Biochemist: The target is an L,D-transpeptidase catalytic domain from Bacillota, with this sequence: MTIRVYKAQRALEAWRDGRCVLRAGVSLGPGAAEGRKLREGDLRTPEGGYFVCAKNASSKYYLSLGISYPNARDAREGFARGEITGEQLEAIISAEIGRRRPDWDTPLGGFVMIHGEHPGGRTGDWTAGCAALKNADMRALFEMAEIGDEVEILP

The starting design is a 64-residue minibinder: RSEAEIIADMEDYVEEAAREYLSREQRRRLREELAADPEFLRRYASNPEAAQREIEELVRELAQ

Structure prediction before any mutation:
Amino acid sequence: MTIRVYKAQRALEAWRDGRCVLRAGVSLGPGAAEGRKLREGDLRTPEGGYFVCAKNASSKYYLSLGISYPNARDAREGFARGEITGEQLEAIISAEIGRRRPDWDTPLGGFVMIHGEHPGGRTGDWTAGCAALKNADMRALFEMAEIGDEVEILP
Amino acid sequence: RSEAEIIADMEDYVEEAAREYLSREQRRRLREELAADPEFLRRYASNPEAAQREIEELVRELAQ
């Protein structure tokens, strides 16, 4: 299955066998319109090709799917900016090749999720860069999603 | 569930609870301390909701 996030439209789609099987609105963070995520704390949502690397049924935000940010491109650019070490770069590239959860504890940040609603009922761009769905849509997505499913995040 | 799966779930919850309140370094230390505490992990495995409330209290205390 492929999950597609359209940042400008604030939309998420799930695609299976060439058919759109889910279409939902998303909330992002205040930095989403400024560009793709480059580092921890920028409140931006990543852009590019990722995969589902975690599924958590006991999330604070109902249910969550972990996204494999940073990917190899993110890491190469972060290294070129001097923000991560060569060892951190190689580990992130290795995780992408092996389709494993990358190191989320580098200056590039991590723990980027697709998840449900804020327990306090927040609306608008309330996340720190994660993609939040209404709980009904998050449940439908969570029931279909598997570790390794492709996630495409588009401007 | 394996211990690694319990740790990953717990670490994700710490980040969800703490991202708005704690620095990156504080969040990392909290994750490491809880991951190294086998009695806490056993409580997390048996009653995640209660253990998650413990995490939220720790975050509140650290944010002061």

Structural biologist: Every structure and binding effect we discuss is predicted by computation, not measured at the bench.

Biochemist: The first trial is Glu15Gly, in the binder's first helix. Does this variant lose affinity for the target?

Structural biologist: Yes, it is predicted to lose affinity. Glu15 rests against the target's Phe111, and with glycine there the binder cannot be placed reliably. Glycine removes that side chain and tends to loosen helices, so either effect could be responsible. The starting design remains the parent sequence.

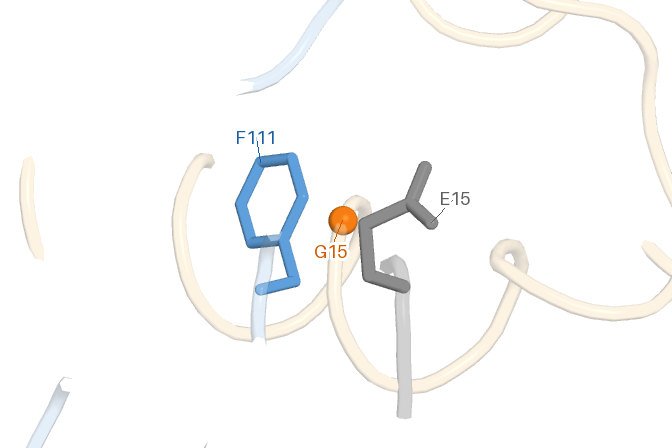
Glu15Gly beside the target's Phe111, with the old side chain in gray, the new one in orange and target residues in blue. Dashes in these pictures mark polar contacts in a single prediction; the description keeps to bonds found in a majority of the models.

Biochemist: Will the target be bound less tightly after Glu33Arg, in the second helix?

Structural biologist: Yes, less tightly, by prediction, so Glu33 stays. It has no consistent contact with the target, yet reversing its charge leaves the binding mode uncertain. The contacts don't explain this.

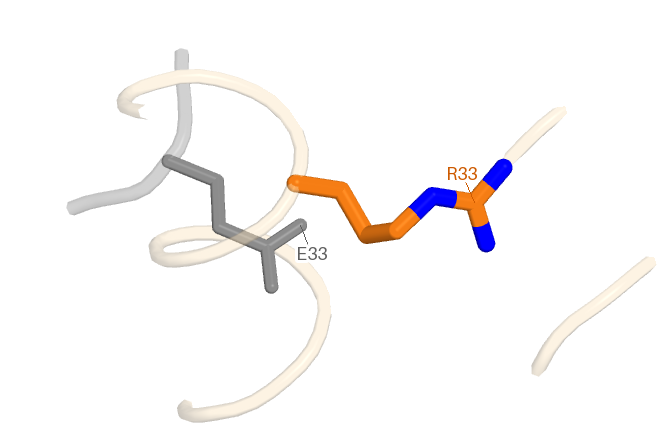
Glu33Arg laid onto the parent's pose, with no target residue near enough to draw.

Biochemist: Is binding better after Glu56Arg, in the binder's fourth helix?

Structural biologist: No, it is expected to be worse, and we keep Glu56. The glutamate just grazes the target's Lys60, while the arginine variant has no dependable placement. Swapping an acid for a base near that lysine plausibly turns attraction into repulsion.

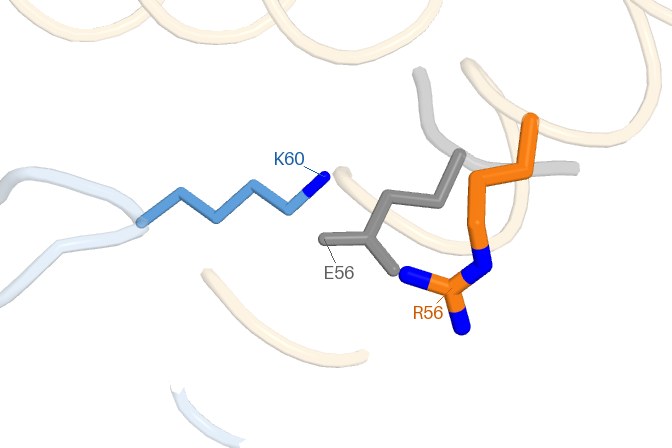
Glu56Arg and the target's Lys60.

Biochemist: Does Glu16Gln/Ala18Gly, in the first helix, strengthen the binder's hold?

Structural biologist: Yes, it strengthens predicted binding and becomes the parent sequence. Gln16 still lies against the target's Lys60 and Tyr61, but lacks the glutamate's hydrogen bonds to Ser59 and the Lys60 backbone. Position 18 makes no lasting contact either way.

Elsewhere, binder Glu11 meets the target's Phe111. Binder Asp12 gains a hydrogen bond to Ser64 and loses its salt bridge to Arg101, and binder Asp9 lets go of Ser58. Neither substitution can be credited alone.

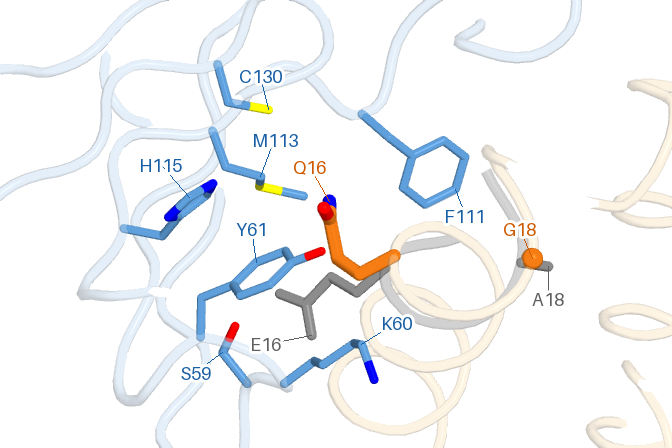
Glu16Gln/Ala18Gly, with target residues including Ser59, Lys60, Tyr61 and Phe111.

Biochemist: How does Asp12Ile compare with that new parent?

Structural biologist: It probably outperforms it, and is carried forward. Asp12, on the first helix, hydrogen-bonds to the target's Asn56 and Ser64 and touches Met113. Isoleucine gives up those bonds but nestles against Trp104, Phe111 and Met113, which suggests that this site rewards nonpolar contact.

Binder Gln16 also picks up hydrogen bonds to the target's Ser59 and Lys60 backbone, while binder Arg19 loses one to the Phe111 backbone.

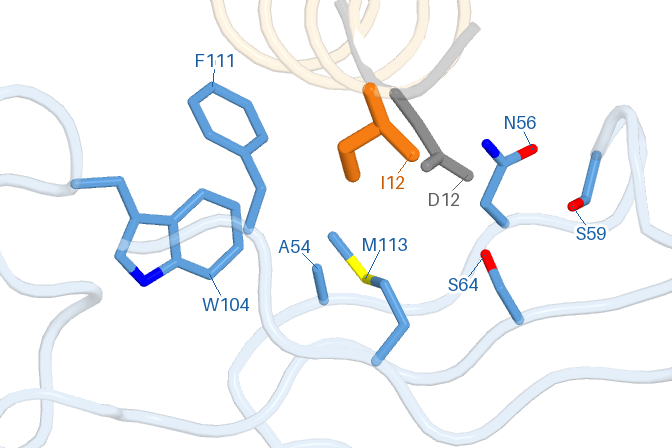
Asp12Ile among target residues including Asn56, Ser64, Trp104, Phe111 and Met113.

Biochemist: What's the binding verdict on Asp9Ser, one helical turn earlier?

Structural biologist: Favorable: binding is computed to be stronger, so Ser9 joins the parent sequence. By now Asp9 hydrogen-bonds to the target's Asn56, and serine does the same. The contacts don't explain the gain, though a small neutral group may cost less to strip of water than a carboxylate.

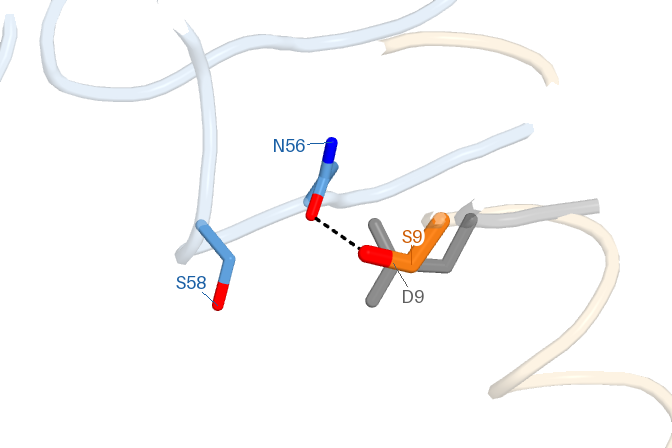
Asp9Ser near the target's Asn56 and Ser58.

Biochemist: Does the Gln16Tyr/Arg19Leu variant lose affinity?

Structural biologist: Yes, the predicted loss is large, and the pair is dropped. In the parent, Gln16 hydrogen-bonds to the target's Ser59, Ser64 and Lys60 backbone, and its own backbone bonds to Tyr61. Binder Arg19 only brushes Gly110, Phe111, Ala128 and Cys130.

The variant finds no convincing position on the target. A bulky ring may not fit the glutamine's polar niche, but the leucine could also contribute.

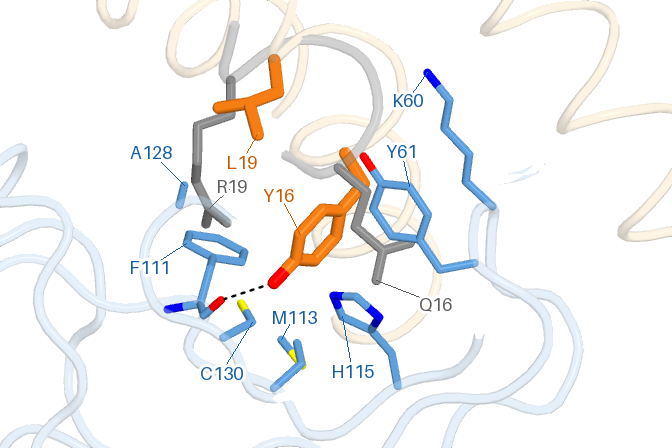
Gln16Tyr/Arg19Leu, with target residues including Lys60, Tyr61, Phe111 and Ala128.

Biochemist: Will the target be bound less tightly after Ile12Glu?

Structural biologist: No, more tightly in the model, and Glu12 enters the parent sequence. Ile12 leans on the target's Phe111 and Met113. Glutamate keeps the Met113 contact, lies against Asn56, and hydrogen-bonds to Asn56, Ser59 and Ser64. Being one carbon longer than the original aspartate, it may better combine nonpolar contact with reach to those polar groups.

The gain comes even though binder Tyr13 leaves the target's Ser59 and binder Gln16 loses its bonds to Tyr61 and Ser64.

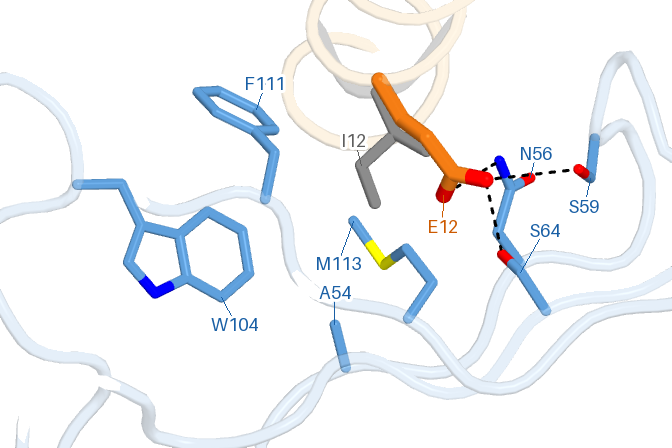
Ile12Glu among target residues including Asn56, Ser59, Ser64, Phe111 and Met113.

Biochemist: Is binding better after Gln52Met, in the fourth helix, or not?

Structural biologist: Not better. It is predicted to be worse, so Gln52 stays. Its amide hydrogen-bonds to the backbone of the target's Ser58, whereas methionine merely rests against that residue. Binder Ser9 switches its hydrogen bond from Asn56 to the Ser58 backbone, Glu12 sits less snugly on Asn56, and Gln16 loses its bond to Ser59. I infer that a polar partner for this loop helps seat the first helix.

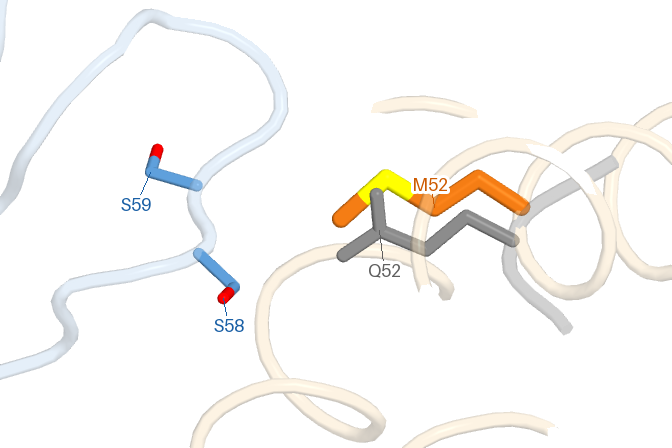
Gln52Met beside the target's Ser58 and Ser59.

Biochemist: Does Ala8Glu, in the first helix, strengthen the hold?

Structural biologist: No, modelled binding stays roughly where it is, and the parent keeps Ala8. The alanine makes no regular contact, and glutamate only skims the target's Ala54 and Arg101. An acid merely near that arginine seems to add little.

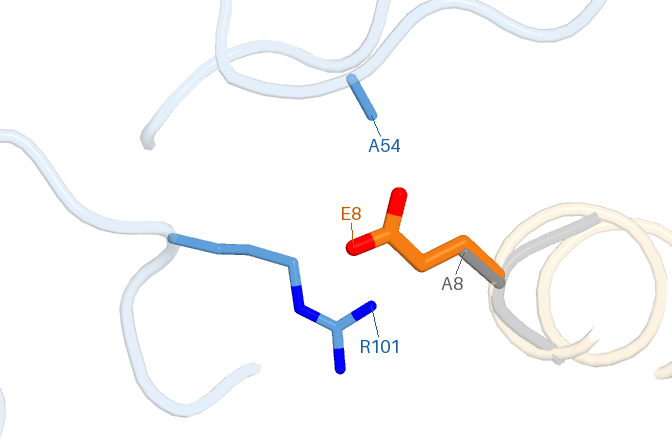
Ala8Glu near the target's Ala54 and Arg101.

Biochemist: How does Glu32Gln, in the second helix, compare with the parent sequence?

Structural biologist: It probably matches the parent, and is not adopted. Neither side chain engages the target consistently. Binder Gln16 loses its bond to the target's Ser59 and binder Arg28 its contact with Asp105, which suggests that those interactions are not decisive.

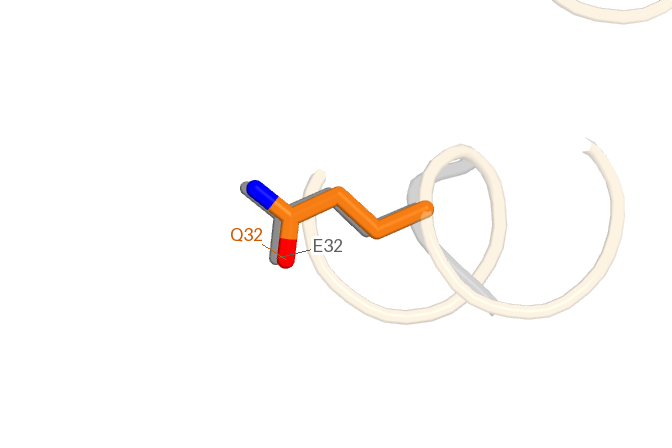
Glu32Gln, with no target residue within drawing range.

Biochemist: What's the verdict on Pro48Val, in the fourth helix?

Structural biologist: Favorable, with stronger predicted binding, so Val48 goes into the parent sequence. Both residues make only glancing contact with the target's Ser58, which leaves the improvement unexplained. Valine might alter the helix's local shape or flexibility, but that is conjecture.

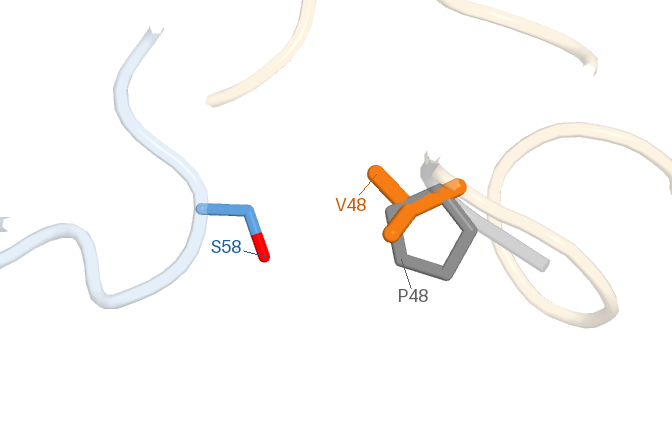
Pro48Val beside the target's Ser58.

Biochemist: Does the Ser9Ala/Glu15Lys variant lose affinity?

Structural biologist: Yes, it is expected to lose a great deal, and neither substitution is kept. In the parent, Ser9 hydrogen-bonds to the target's Asn56 and Glu15 lies against Phe111. The variant's docking is too uncertain to show new contacts. Alanine lacks the hydroxyl and lysine reverses a charge, but I can't apportion the damage between them.

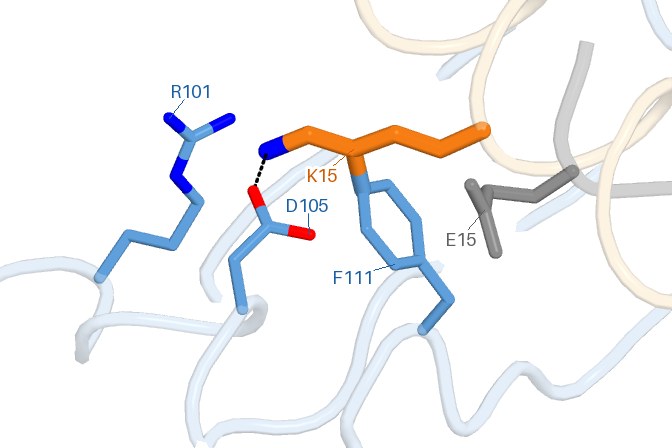
Glu15Lys with the target's Arg101, Asp105 and Phe111.

Biochemist: Will the target be bound less tightly after Ala17Ile, in the first helix?

Structural biologist: Yes, far less tightly according to the prediction, so Ala17 stays. Alanine hardly reaches the target's Lys60, while isoleucine presses against it. Meanwhile, salt bridges vanish between binder Glu56 and Lys60, and between binder Glu20 and the target's Arg122. The branched side chain probably crowds this region, gaining contact at the expense of charge pairing.

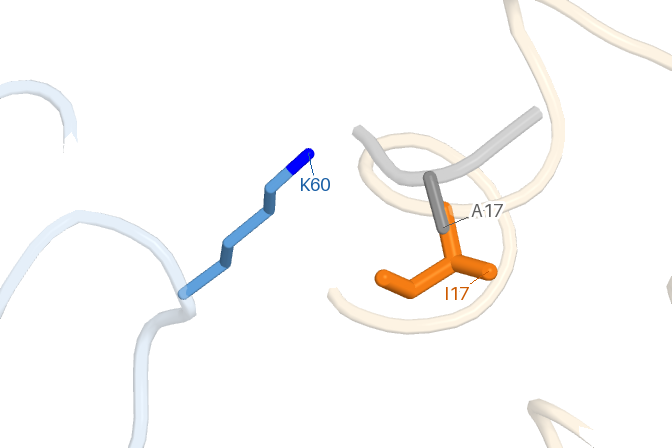
Ala17Ile next to the target's Lys60.

Biochemist: Is binding better after Glu12Lys/Arg28Tyr?

Structural biologist: No, it is computed to be much worse, and the parent is unchanged. Glu12 bonds to the target's Asn56, Ser59 and Ser64, and Arg28, on the second helix, contacts Asp105. With both replaced, no trustworthy binding mode emerges. Lysine cannot accept hydrogen bonds as glutamate does, and tyrosine removes a positive charge beside an acid, so either could be at fault.

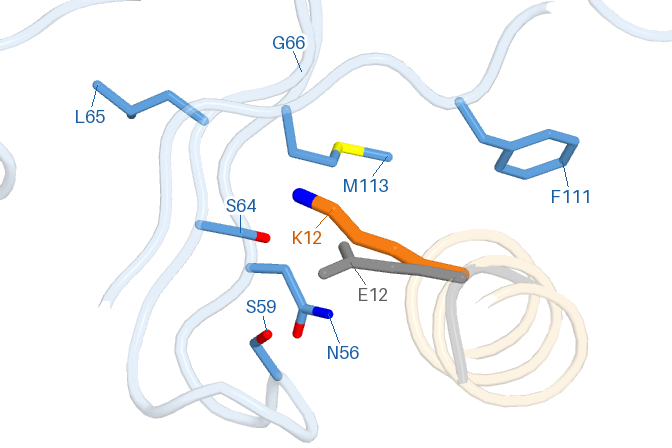
Glu12Lys laid onto the parent's pose, with target residues including Asn56, Ser59, Ser64 and Met113.

Biochemist: Does Glu56Thr strengthen the binder's hold?

Structural biologist: No, predicted binding gets weaker, and Glu56 is retained. In this parent it forms a salt bridge with the target's Lys60, whereas the short, neutral threonine has no stable contact. Together with the arginine result, that points to a preference for negative charge here.

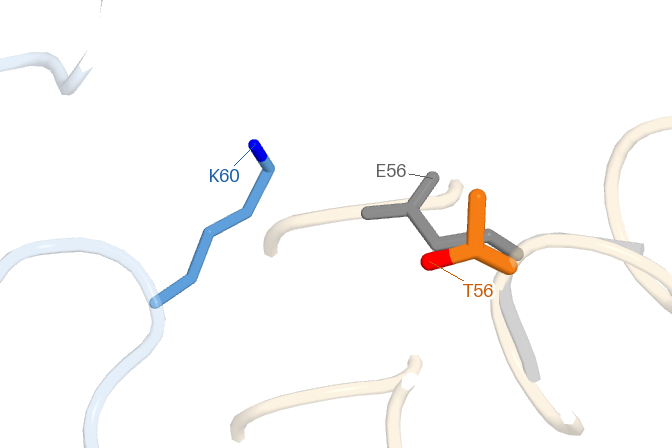
Glu56Thr and the target's Lys60.

Biochemist: How does Glu12Gly compare with the parent sequence?

Structural biologist: It probably underperforms by a wide margin, so we keep Glu12. Glycine forfeits the hydrogen bonds to the target's Asn56, Ser59 and Ser64 and the contact with Met113, leaving only a faint touch on Phe111. Binder Tyr13 regains contact with Ser59, apparently too little to compensate. This site seems to need filling, and glycine may also weaken the helix.

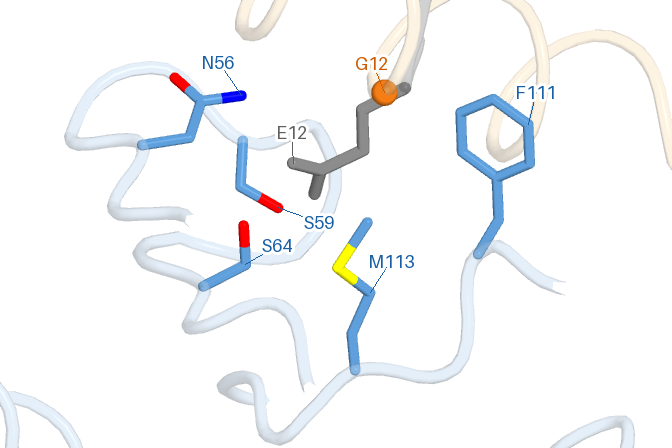
Glu12Gly with the target's Asn56, Ser59, Ser64, Phe111 and Met113.

Biochemist: What's the verdict on Arg31Pro, in the second helix?

Structural biologist: Unfavorable: predicted binding is much weaker, and Arg31 stays. Arginine forms a salt bridge with the target's Asp105 and lies against Phe111, and proline does neither. The binder shifts on the target, and its Gln16 loses the bond to the Lys60 backbone. Proline may bend the helix as well as removing the arginine's contacts.

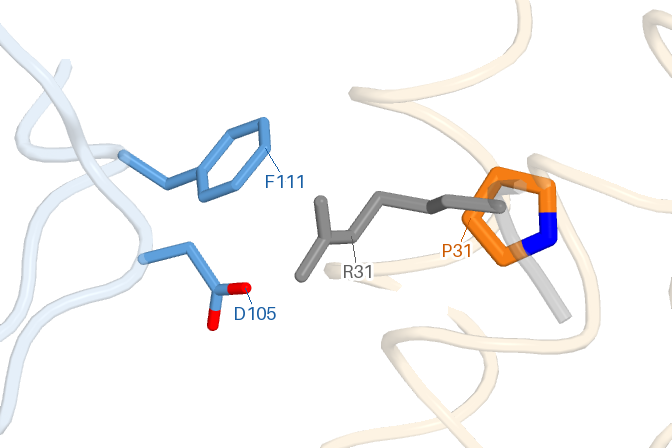
Arg31Pro with the target's Asp105 and Phe111.

Biochemist: Which design comes out best overall?

Structural biologist: The one carrying Asp9Ser/Asp12Glu/Glu16Gln/Ala18Gly/Pro48Val. It is predicted to bind far better than the starting design, with a confidently modelled interface. Its sequence is: RSEAEIIASMEEYVEQAGREYLSREQRRRLREELAADPEFLRRYASNVEAAQREIEELVRELAQ

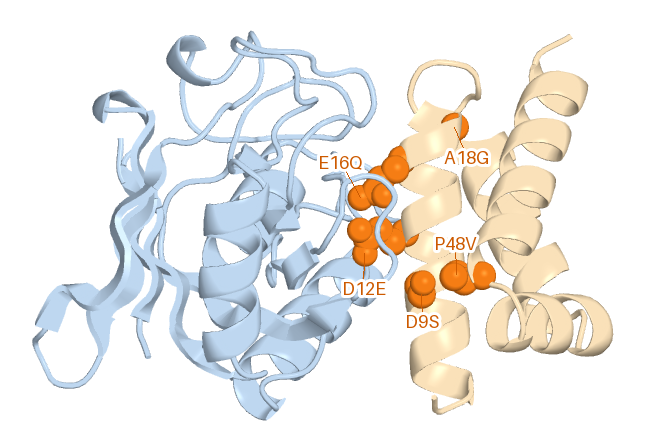
The final complex, with the target in pale blue, the binder in pale orange and side chains that differ from the start as orange spheres.

Biochemist: So what does this target want from a binder?

Structural biologist: The predictions favor a first helix centered on Glu12, which reaches the target's Asn56, Ser59 and Ser64 while contacting Met113. Around it, they favor a small polar Ser9 for Asn56, Glu15 against Phe111, and a small residue at position 17. Binder Gln16 fits against Lys60 and Tyr61, though its benefit is not separated from that of Gly18.

On the fourth helix, they favor a hydrogen-bonding Gln52 for the target's Ser58 backbone, an acidic Glu56 for Lys60, and valine over proline at position 48. On the second, Arg31 serves both Asp105 and Phe111. The model also pairs binder Glu11, Glu20 and Arg27 with the target's Arg101, Arg122 and Glu40, respectively, though no trial substitutes them.

The predictions argue against glycine at binder positions 12 and 15, branched bulk at 17, proline at 31, methionine at 52, and arginine at 33 or 56. More contact is not automatically better when it costs hydrogen bonds or salt bridges.